# Reading a minibinder's interface with riboflavin kinase

The binder covers a stretch of β-sheet on riboflavin kinase, together with neighbouring loops and the edge of a helix. Aromatic and aliphatic side chains lie exposed there among polar and acidic ones. All structures and binding outcomes described here come from computation, not measurement.

Target sequence: MNALRQYVDHFIVGQVEKGKQLGRTIGFPTANLNIANNVFLESGVYGVYVYYQSKKYLGMMNVGNRPSFNDGNHQTIEVHIIDFNEYIYDEILTVEIMFYIRKEKKFNQLQDLISQLKADKFYARKQFHLLK

Starting minibinder, 86 residues: NPQLMRLTRDYTELFQKFRDGEDFGPDDYRGIIRGSQERIAELRALARAVRKTDANLYRNARIVIRALQRWIKPAEAKLAALLAAQ

Computed backbone of the complex, before any changes:
Amino acid sequence: MNALRQYVDHFIVGQVEKGKQLGRTIGFPTANLNIANNVFLESGVYGVYVYYQSKKYLGMMNVGNRPSFNDGNHQTIEVHIIDFNEYIYDEILTVEIMFYIRKEKKFNQLQDLISQLKADKFYARKQFHLLK
Amino acid sequence: NPQLMRLTRDYTELFQKFRDGEDFGPDDYRGIIRGSQERIAELRALARAVRKTDANLYRNARIVIRALQRWIKPAEAKLAALLAAQ
Repeated sequence: MNALRQYVDHFIVGQVEKGKQLGRTIGFPTANLNIANNVFLESGVYGVYVYYQSKKYLGMMNVGNRPSFNDGNHQTIEVHIIDFNEYIYDEILTVEIMFYIRKEKKFNQLQDLISQLKADKFYARKQFHLLK
Repeated sequence: NPQLMRLTRDYTELFQKFRDGEDFGPDDYRGIIRGSQERIAELRALARAVRKTDANLYRNARIVIRALQRWIKPAEAKLAALLAAQ
């Protein structure tokens, strides 16, 4: 089945995989999600609400494409939950997509990545404040 | 898989109703609970059918089952609170 960029529900549901530790070491721990549905999103960074255990959190979500190992369109979904420091491996998250932040970027230096993530977080917090 | 896609959209619609419900009475919560249980039954049948032949589809169906189950308990709690207040 060819994957197409299709109409996207503003909700996704997924299970947190065992994480890689890179995000934690740079201050942006991320939850990699196995999403339950083959929903295709435009690649990029989004502001999201994350729902976990009946609570709502602010977050940022990166949507990427994995190169073809086994596939059609295989998206990667990584979520950073803002102001959150729990270990949630294997837990179920529901993610509500609220706004697009930017396209993916490649970074030659780690400091440029960190600076961009800080800018993304600042932008997201401002946009969420305006939505209240 | 079209069946999983539909059932995942049904989950998000049920979740959205639960989250955004205003002035819900007991029958509204009964509807969310029944609708969720019906989708779980469909997802369990899908999971059984593909358990040995499509590991990714099996896992994805189980994710949606778990998501539905998480909202049933809060909906049941809301229902019970409404009935106790009668």

The binder meets this surface with its first and third helices. Each candidate is made from, and compared with, the working design, meaning the best so far.

## 1. F15Y and N60I

What do F15Y and N60I do to binding? They are predicted to impair it. The binder's Phe15 rests against target Phe11, Tyr51 and Thr94, and its Asn60 against target Ala36. The candidate cannot be placed reliably on the target. A tyrosine hydroxyl may be hard to bury in that aromatic patch, but either edit could be responsible.

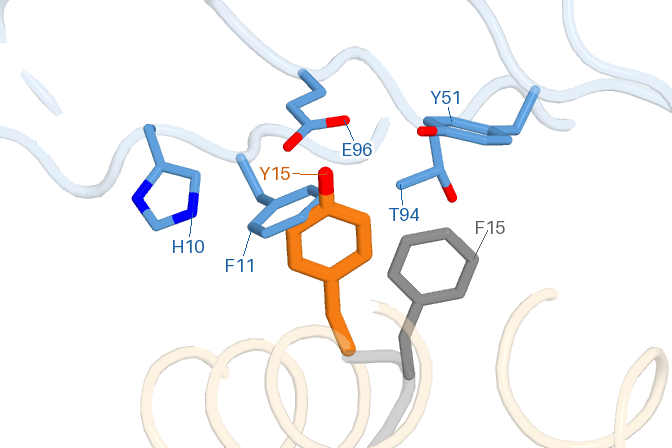
F15Y, overlaid on the working design's pose near target Phe11, Tyr51 and Thr94, with the old side chain gray, the new one orange and target residues blue. Here and below, any dashes link polar atoms that lie close in one sampled model; some don't hold up in repeat predictions, and the text doesn't count them.

## 2. F15W and R19V

Do F15W and R19V damage binding? They do; predicted binding suffers. On helix 1, the binder's Arg19 hydrogen-bonds to target Tyr51, lies against it and forms a salt bridge with target Glu96. Valine can supply neither polar interaction, and tryptophan may crowd the space Phe15 fills. Both explanations are tentative, since no dependable pose emerges.

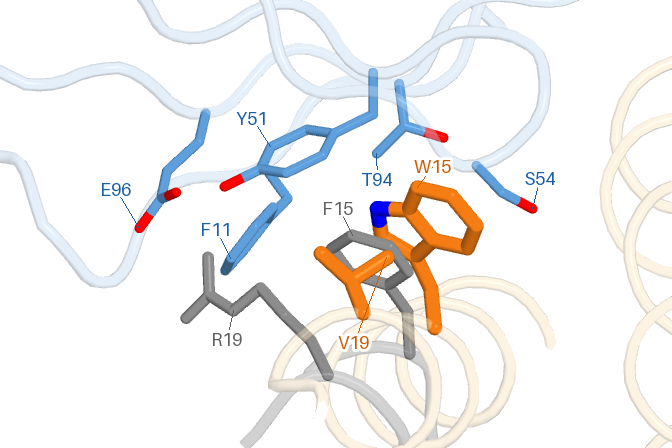
F15W and R19V beside target Phe11, Tyr51, Thr94 and Glu96.

## 3. R70N

Is R70N deleterious to binding? No; it is predicted to be highly advantageous, and it enters the working design. On helix 3, the binder's Arg70 forms a salt bridge with target Glu91, whereas Asn70 only grazes target Ile92. The contacts do not explain the gain. Exposed salt bridges often contribute little, and a long, charged side chain may cost more to accommodate here than it returns.

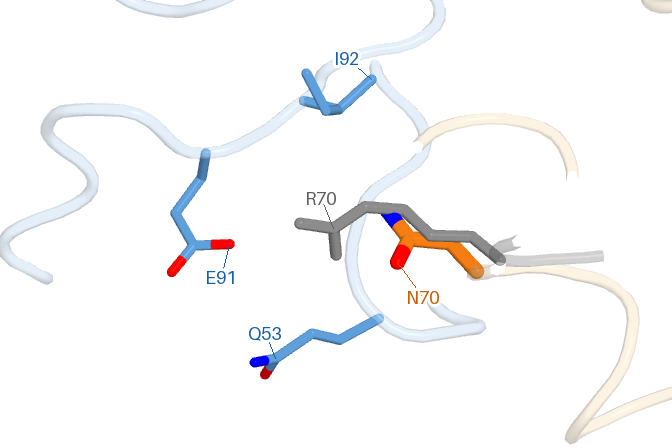
R70N with target Gln53, Glu91 and Ile92.

## 4. T8I and P74A

Does binding get worse or better with T8I and P74A? Much worse, by prediction. The binder's Thr8 sits against target Asn37, and Ile8 reaches target Ala36 too. Binder position 74 skims target Ser54 as either proline or alanine. Elsewhere, binder Arg19 loses its hydrogen bond to target Tyr51. Removing a proline could reshape helix 3, though the two edits' effects cannot be separated.

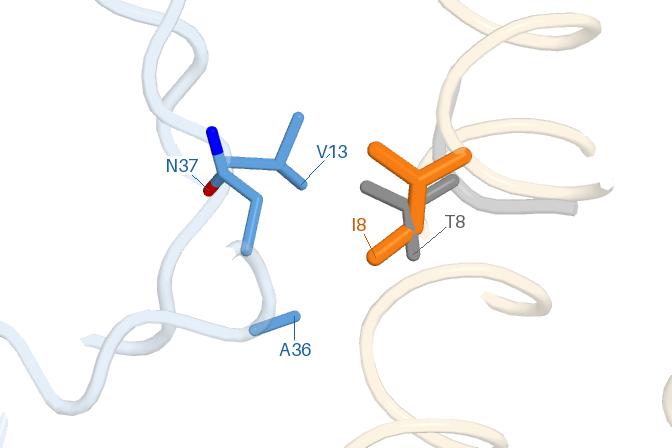
T8I near target Val13, Ala36 and Asn37.

## 5. I63K

Is complex formation favoured or disfavoured by I63K? Strongly disfavoured, in the model. From helix 3, the binder's Ile63 nestles among target Val13, Gly14, Gln15, Asn34 and Ala36. With lysine, no convincing bound arrangement appears. The site probably suits a compact nonpolar side chain, while a charged amine would have to shed water with no acidic partner among those residues.

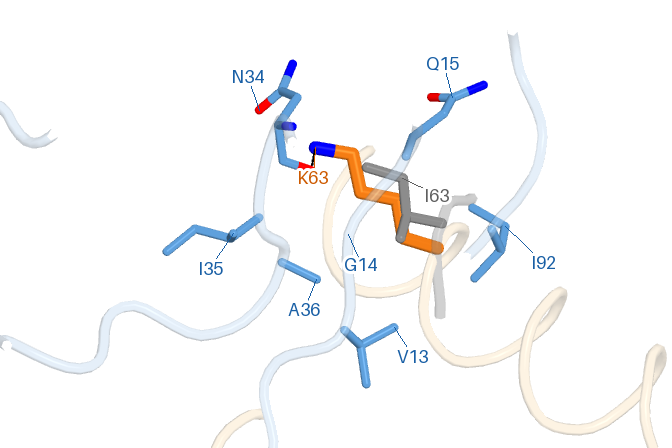
I63K among target Val13, Gly14, Gln15, Asn34 and Ala36.

## 6. E13R

How does E13R affect binding? It has essentially no predicted effect, and the working design keeps Glu13. Neither side chain makes lasting contact with the target from this helix 1 position, which is probably why even a charge reversal is tolerated.

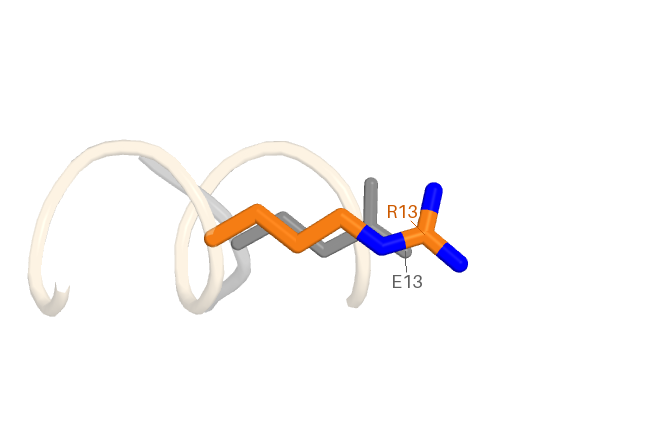
E13R, with no target residue near enough to draw.

## 7. F15W and I63T

Do F15W and I63T harm binding? They do; modelled binding suffers severely. The binder's Phe15 covers the target patch around Phe11, and its Ile63 the one around Gly14. With both changed, the binder's placement becomes uncertain. Tryptophan may be too large for one site, or threonine too small and polar for the other.

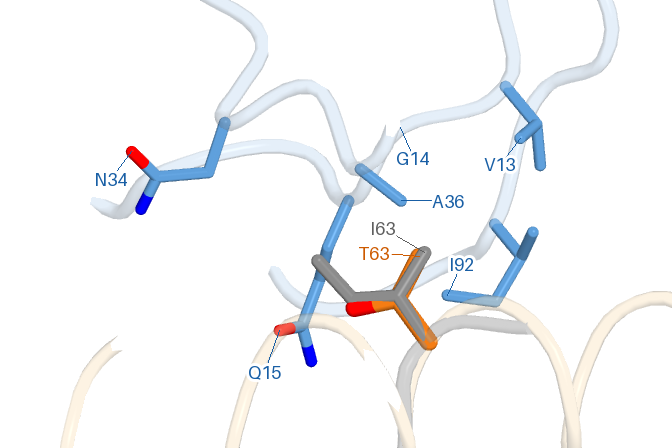
I63T, overlaid on the working design's pose near target Val13, Gly14, Gln15, Asn34 and Ala36.

## 8. Q16I and N70V

Are Q16I and N70V deleterious to binding? No; the pair is computed to be advantageous, and both are carried forward. The binder's Gln16 touches target Phe11, while Ile16 also reaches target Tyr7. Binder position 70 exchanges a faint contact with target Ile92 for faint ones with Gln53 and Ser54.

Nearby, binder Thr12 gains contact with target Val8, and binder Arg19 a hydrogen bond to target Tyr7. A nonpolar side chain against the aromatic rings plausibly seats helix 1 better, although this candidate isolates neither edit.

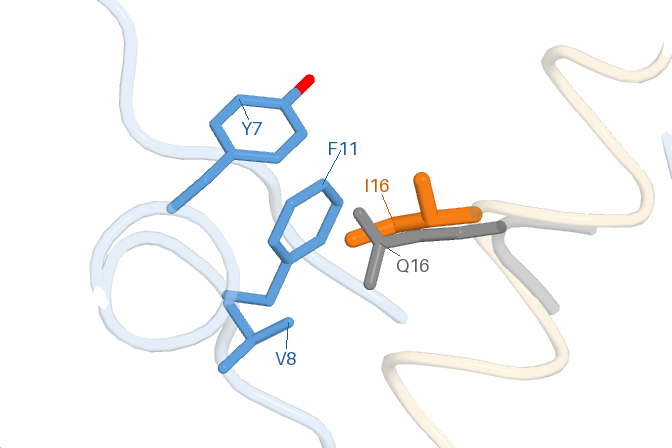
Q16I beside target Tyr7, Val8 and Phe11.

## 9. R9F and N60W

Is binding worse or better with R9F and N60W? Worse, the prediction suggests. The binder's Arg9 lies against target Val8, near the like charge of target Arg5; Phe9 contacts both without that repulsion. Binder Trp60 retains the contact with target Ala36 and adds hydrogen bonds to target Asn34 and the Ile35 backbone. However, binder Ile63 loses touch with target Val13, so the added bulk may disturb more valuable packing.

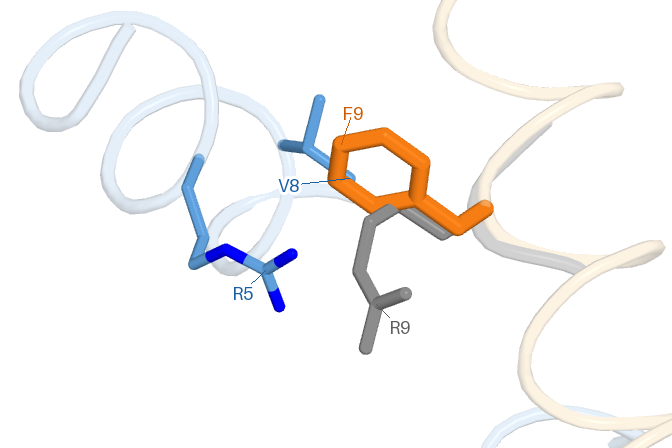
R9F next to target Arg5 and Val8.

## 10. R9M and P74G

Do R9M and P74G favour or disfavour complex formation? They are predicted to disfavour it heavily. Like Arg9, the binder's Met9 rests on target Val8, and binder position 74 still just brushes target Ser54, so the contacts leave the drop unexplained. Replacing rigid proline with flexible glycine may alter helix 3, an idea consistent with candidate 4 but not tested alone.

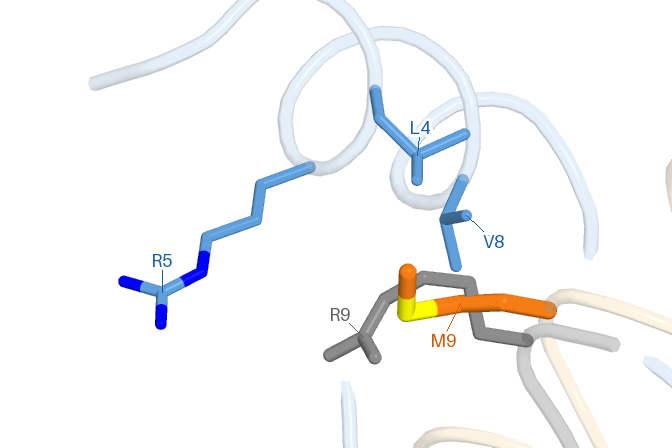
R9M with target Leu4, Arg5 and Val8.

## 11. E13R and V70N

What do E13R and V70N mean for binding? They improve it in the model, and both join the working design. The binder's Glu13 grazes target Val8, and Arg13 grazes Gln6 as well. Binder Asn70 returns to the edge of target Ile92, leaving target Gln53 and Ser54. Such light contacts explain little.

This sequence differs from the neutral candidate 6 only by Q16I, however, which indirectly supports a benefit from the binder's Ile16.

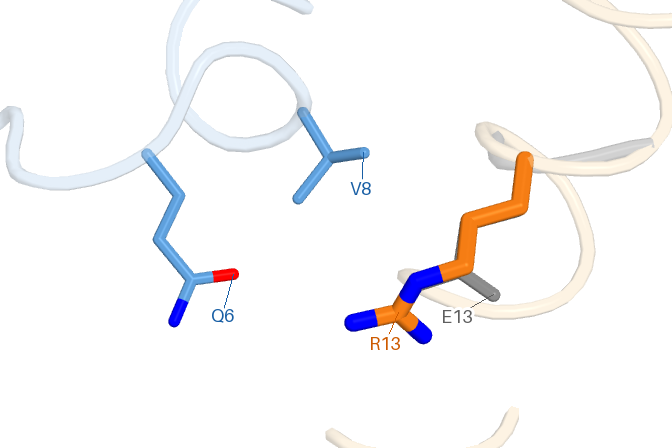
E13R near target Gln6 and Val8.

## 12. L4P

Does L4P damage binding? It does; predicted binding falls sharply. The binder's Leu4 hardly reaches target Ala36, yet proline leaves the complex without a trustworthy pose. The likely cause is the backbone: proline lacks an amide hydrogen and restricts local geometry, so it may distort the beginning of helix 1.

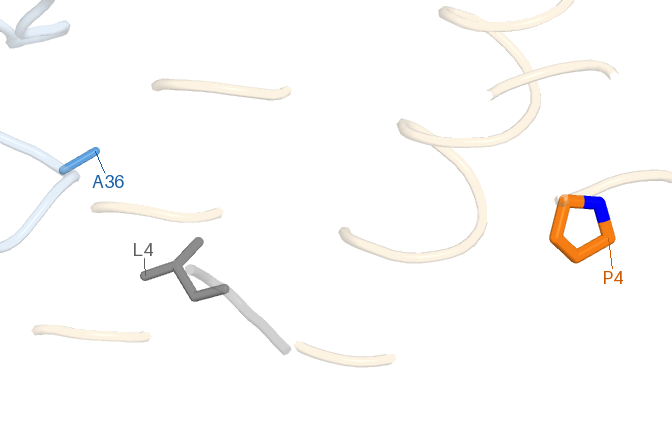
L4P, overlaid on the working design's pose near target Ala36.

## 13. F15L and R66K

Are F15L and R66K deleterious to binding? Yes, they are predicted to be. The binder's Leu15 still meets target Tyr51 and Thr94 but misses Phe11. Its Lys66 stays against target Ile92 but lacks arginine's hydrogen bond to the backbone of target Asp90.

Binder Arg9 and Thr12 also leave target Val8, and Arg9 loses a salt bridge to target Asp9. Gains elsewhere, including a hydrogen bond from binder Arg59 to target Asn34, apparently do not compensate. Even conservative edits can sacrifice useful reach.

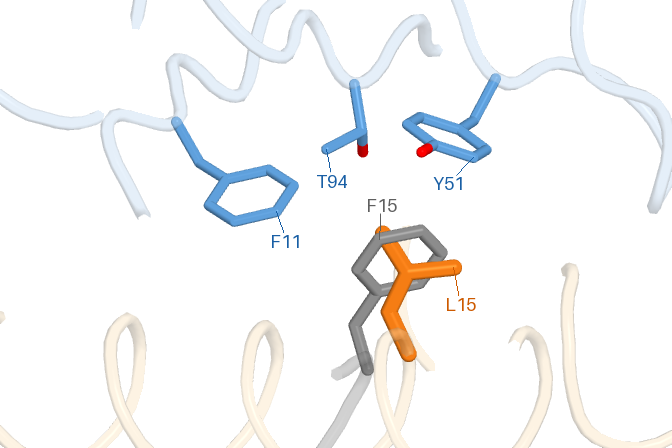
F15L against target Phe11, Tyr51 and Thr94.

## 14. R19H

Should binding get worse or better with R19H? Worse is the computed expectation. The binder's Arg19 hydrogen-bonds to target Tyr7 and Tyr51 and pairs with target Glu96. His19 merely skims target Tyr51 and Ser54, and binder Trp71 loses its contact with that serine. Histidine, shorter and usually uncharged, seems unable to span this polar network.

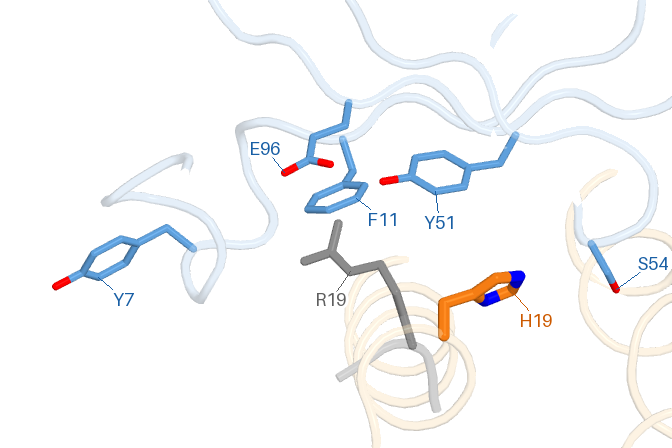
R19H among target Tyr7, Tyr51, Ser54 and Glu96.

## 15. R13M and W71A

Is complex formation favoured or disfavoured by R13M and W71A? Neither; predicted formation is about the same, and the working design stands. Binder position 13 remains peripheral, brushing target Leu4 and Val8 instead of Gln6 and Val8. The binder's Ala71 gives up tryptophan's contact with target Ser54, and its Thr8 parts from target Asn37. These outlying contacts appear dispensable, unless the edits offset each other.

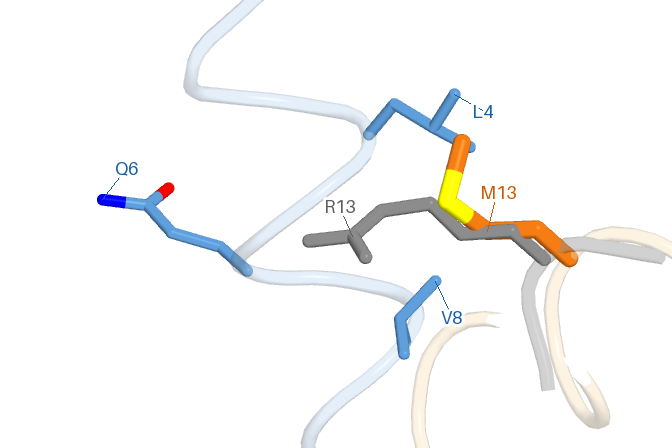
R13M near target Leu4, Gln6 and Val8.

## 16. T8Q and T12K

What is the effect of T8Q and T12K on binding? They are computed to impair it greatly. The binder's Gln8 trades packing against target Asn37 for a hydrogen bond to the backbone of target Ala36. Its Lys12 stays on target Phe11 but moves from target Val8 to Asp9, bonding to that backbone.

Meanwhile, binder Arg9 loses target Val8 and Asp9, and binder Ile16 loses target Tyr7. The longer side chains may keep helix 1 from settling against the target's helix.

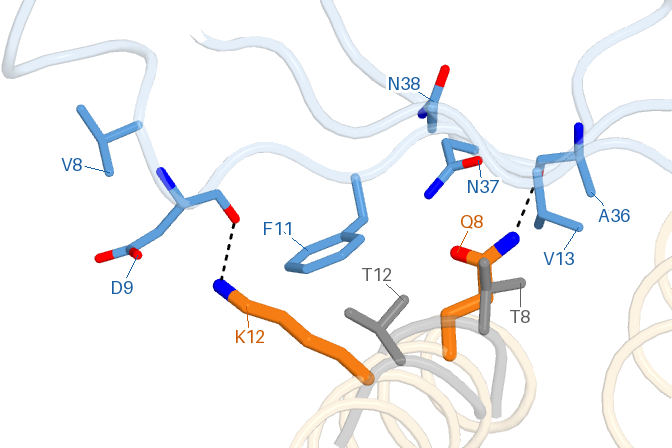
T8Q and T12K with target Val8, Asp9, Phe11, Ala36 and Asn37.

## 17. I63H and N70F

Do I63H and N70F damage binding? They do; predicted binding suffers badly. The binder's His63 hydrogen-bonds to target Gln15 and touches Ile92, but abandons isoleucine's contacts with target Val13, Gly14, Asn34 and Ala36. Binder Phe70 lies against target Tyr52, Gln53 and Ser54, whereas asparagine only grazes Ile92.

The binder shifts, its Phe15 losing target Thr94 and its Arg59 losing target Asn34. Either new ring could be pushing it into a poorer fit.

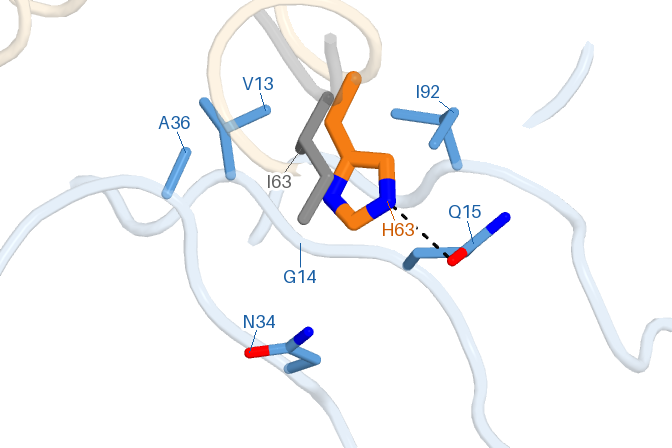
I63H among target Val13, Gly14, Gln15, Asn34, Ala36 and Ile92.

## What this target wants from a binder

The best design overall is candidate 11, which differs from the start by E13R, Q16I and R70N. It is predicted to bind far better than the start, with a confidently modelled interface.

Final sequence: NPQLMRLTRDYTRLFIKFRDGEDFGPDDYRGIIRGSQERIAELRALARAVRKTDANLYRNARIVIRALQNWIKPAEAKLAALLAAQ

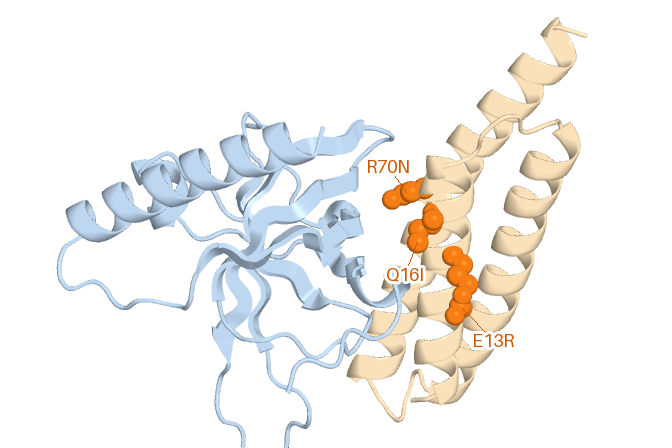
The final complex, with the target pale blue, the binder pale orange and the side chains changed by E13R, Q16I and R70N as orange spheres.

The predictions favour well-fitted nonpolar side chains on both binder helices: Phe15 and Ile16 against the aromatic patch of target Tyr7, Phe11 and Tyr51, and Ile63 between target Val13 and Ala36. Around these, they favour the reach of binder Arg19 toward the target's tyrosines and Glu96, and probably of binder Arg66 toward the backbone of target Asp90. At binder position 70, small, neutral asparagine is preferred to arginine, while positions 13 and 71 seem tolerant.

They argue against lysine at binder position 63, histidine at 19 and proline at 4. Less directly, paired edits caution against replacing the binder's Phe15 or Pro74, or enlarging its Thr8, Thr12 or Asn60. Extra hydrogen bonds bring no predicted advantage in these candidates when the existing packing loosens along with them.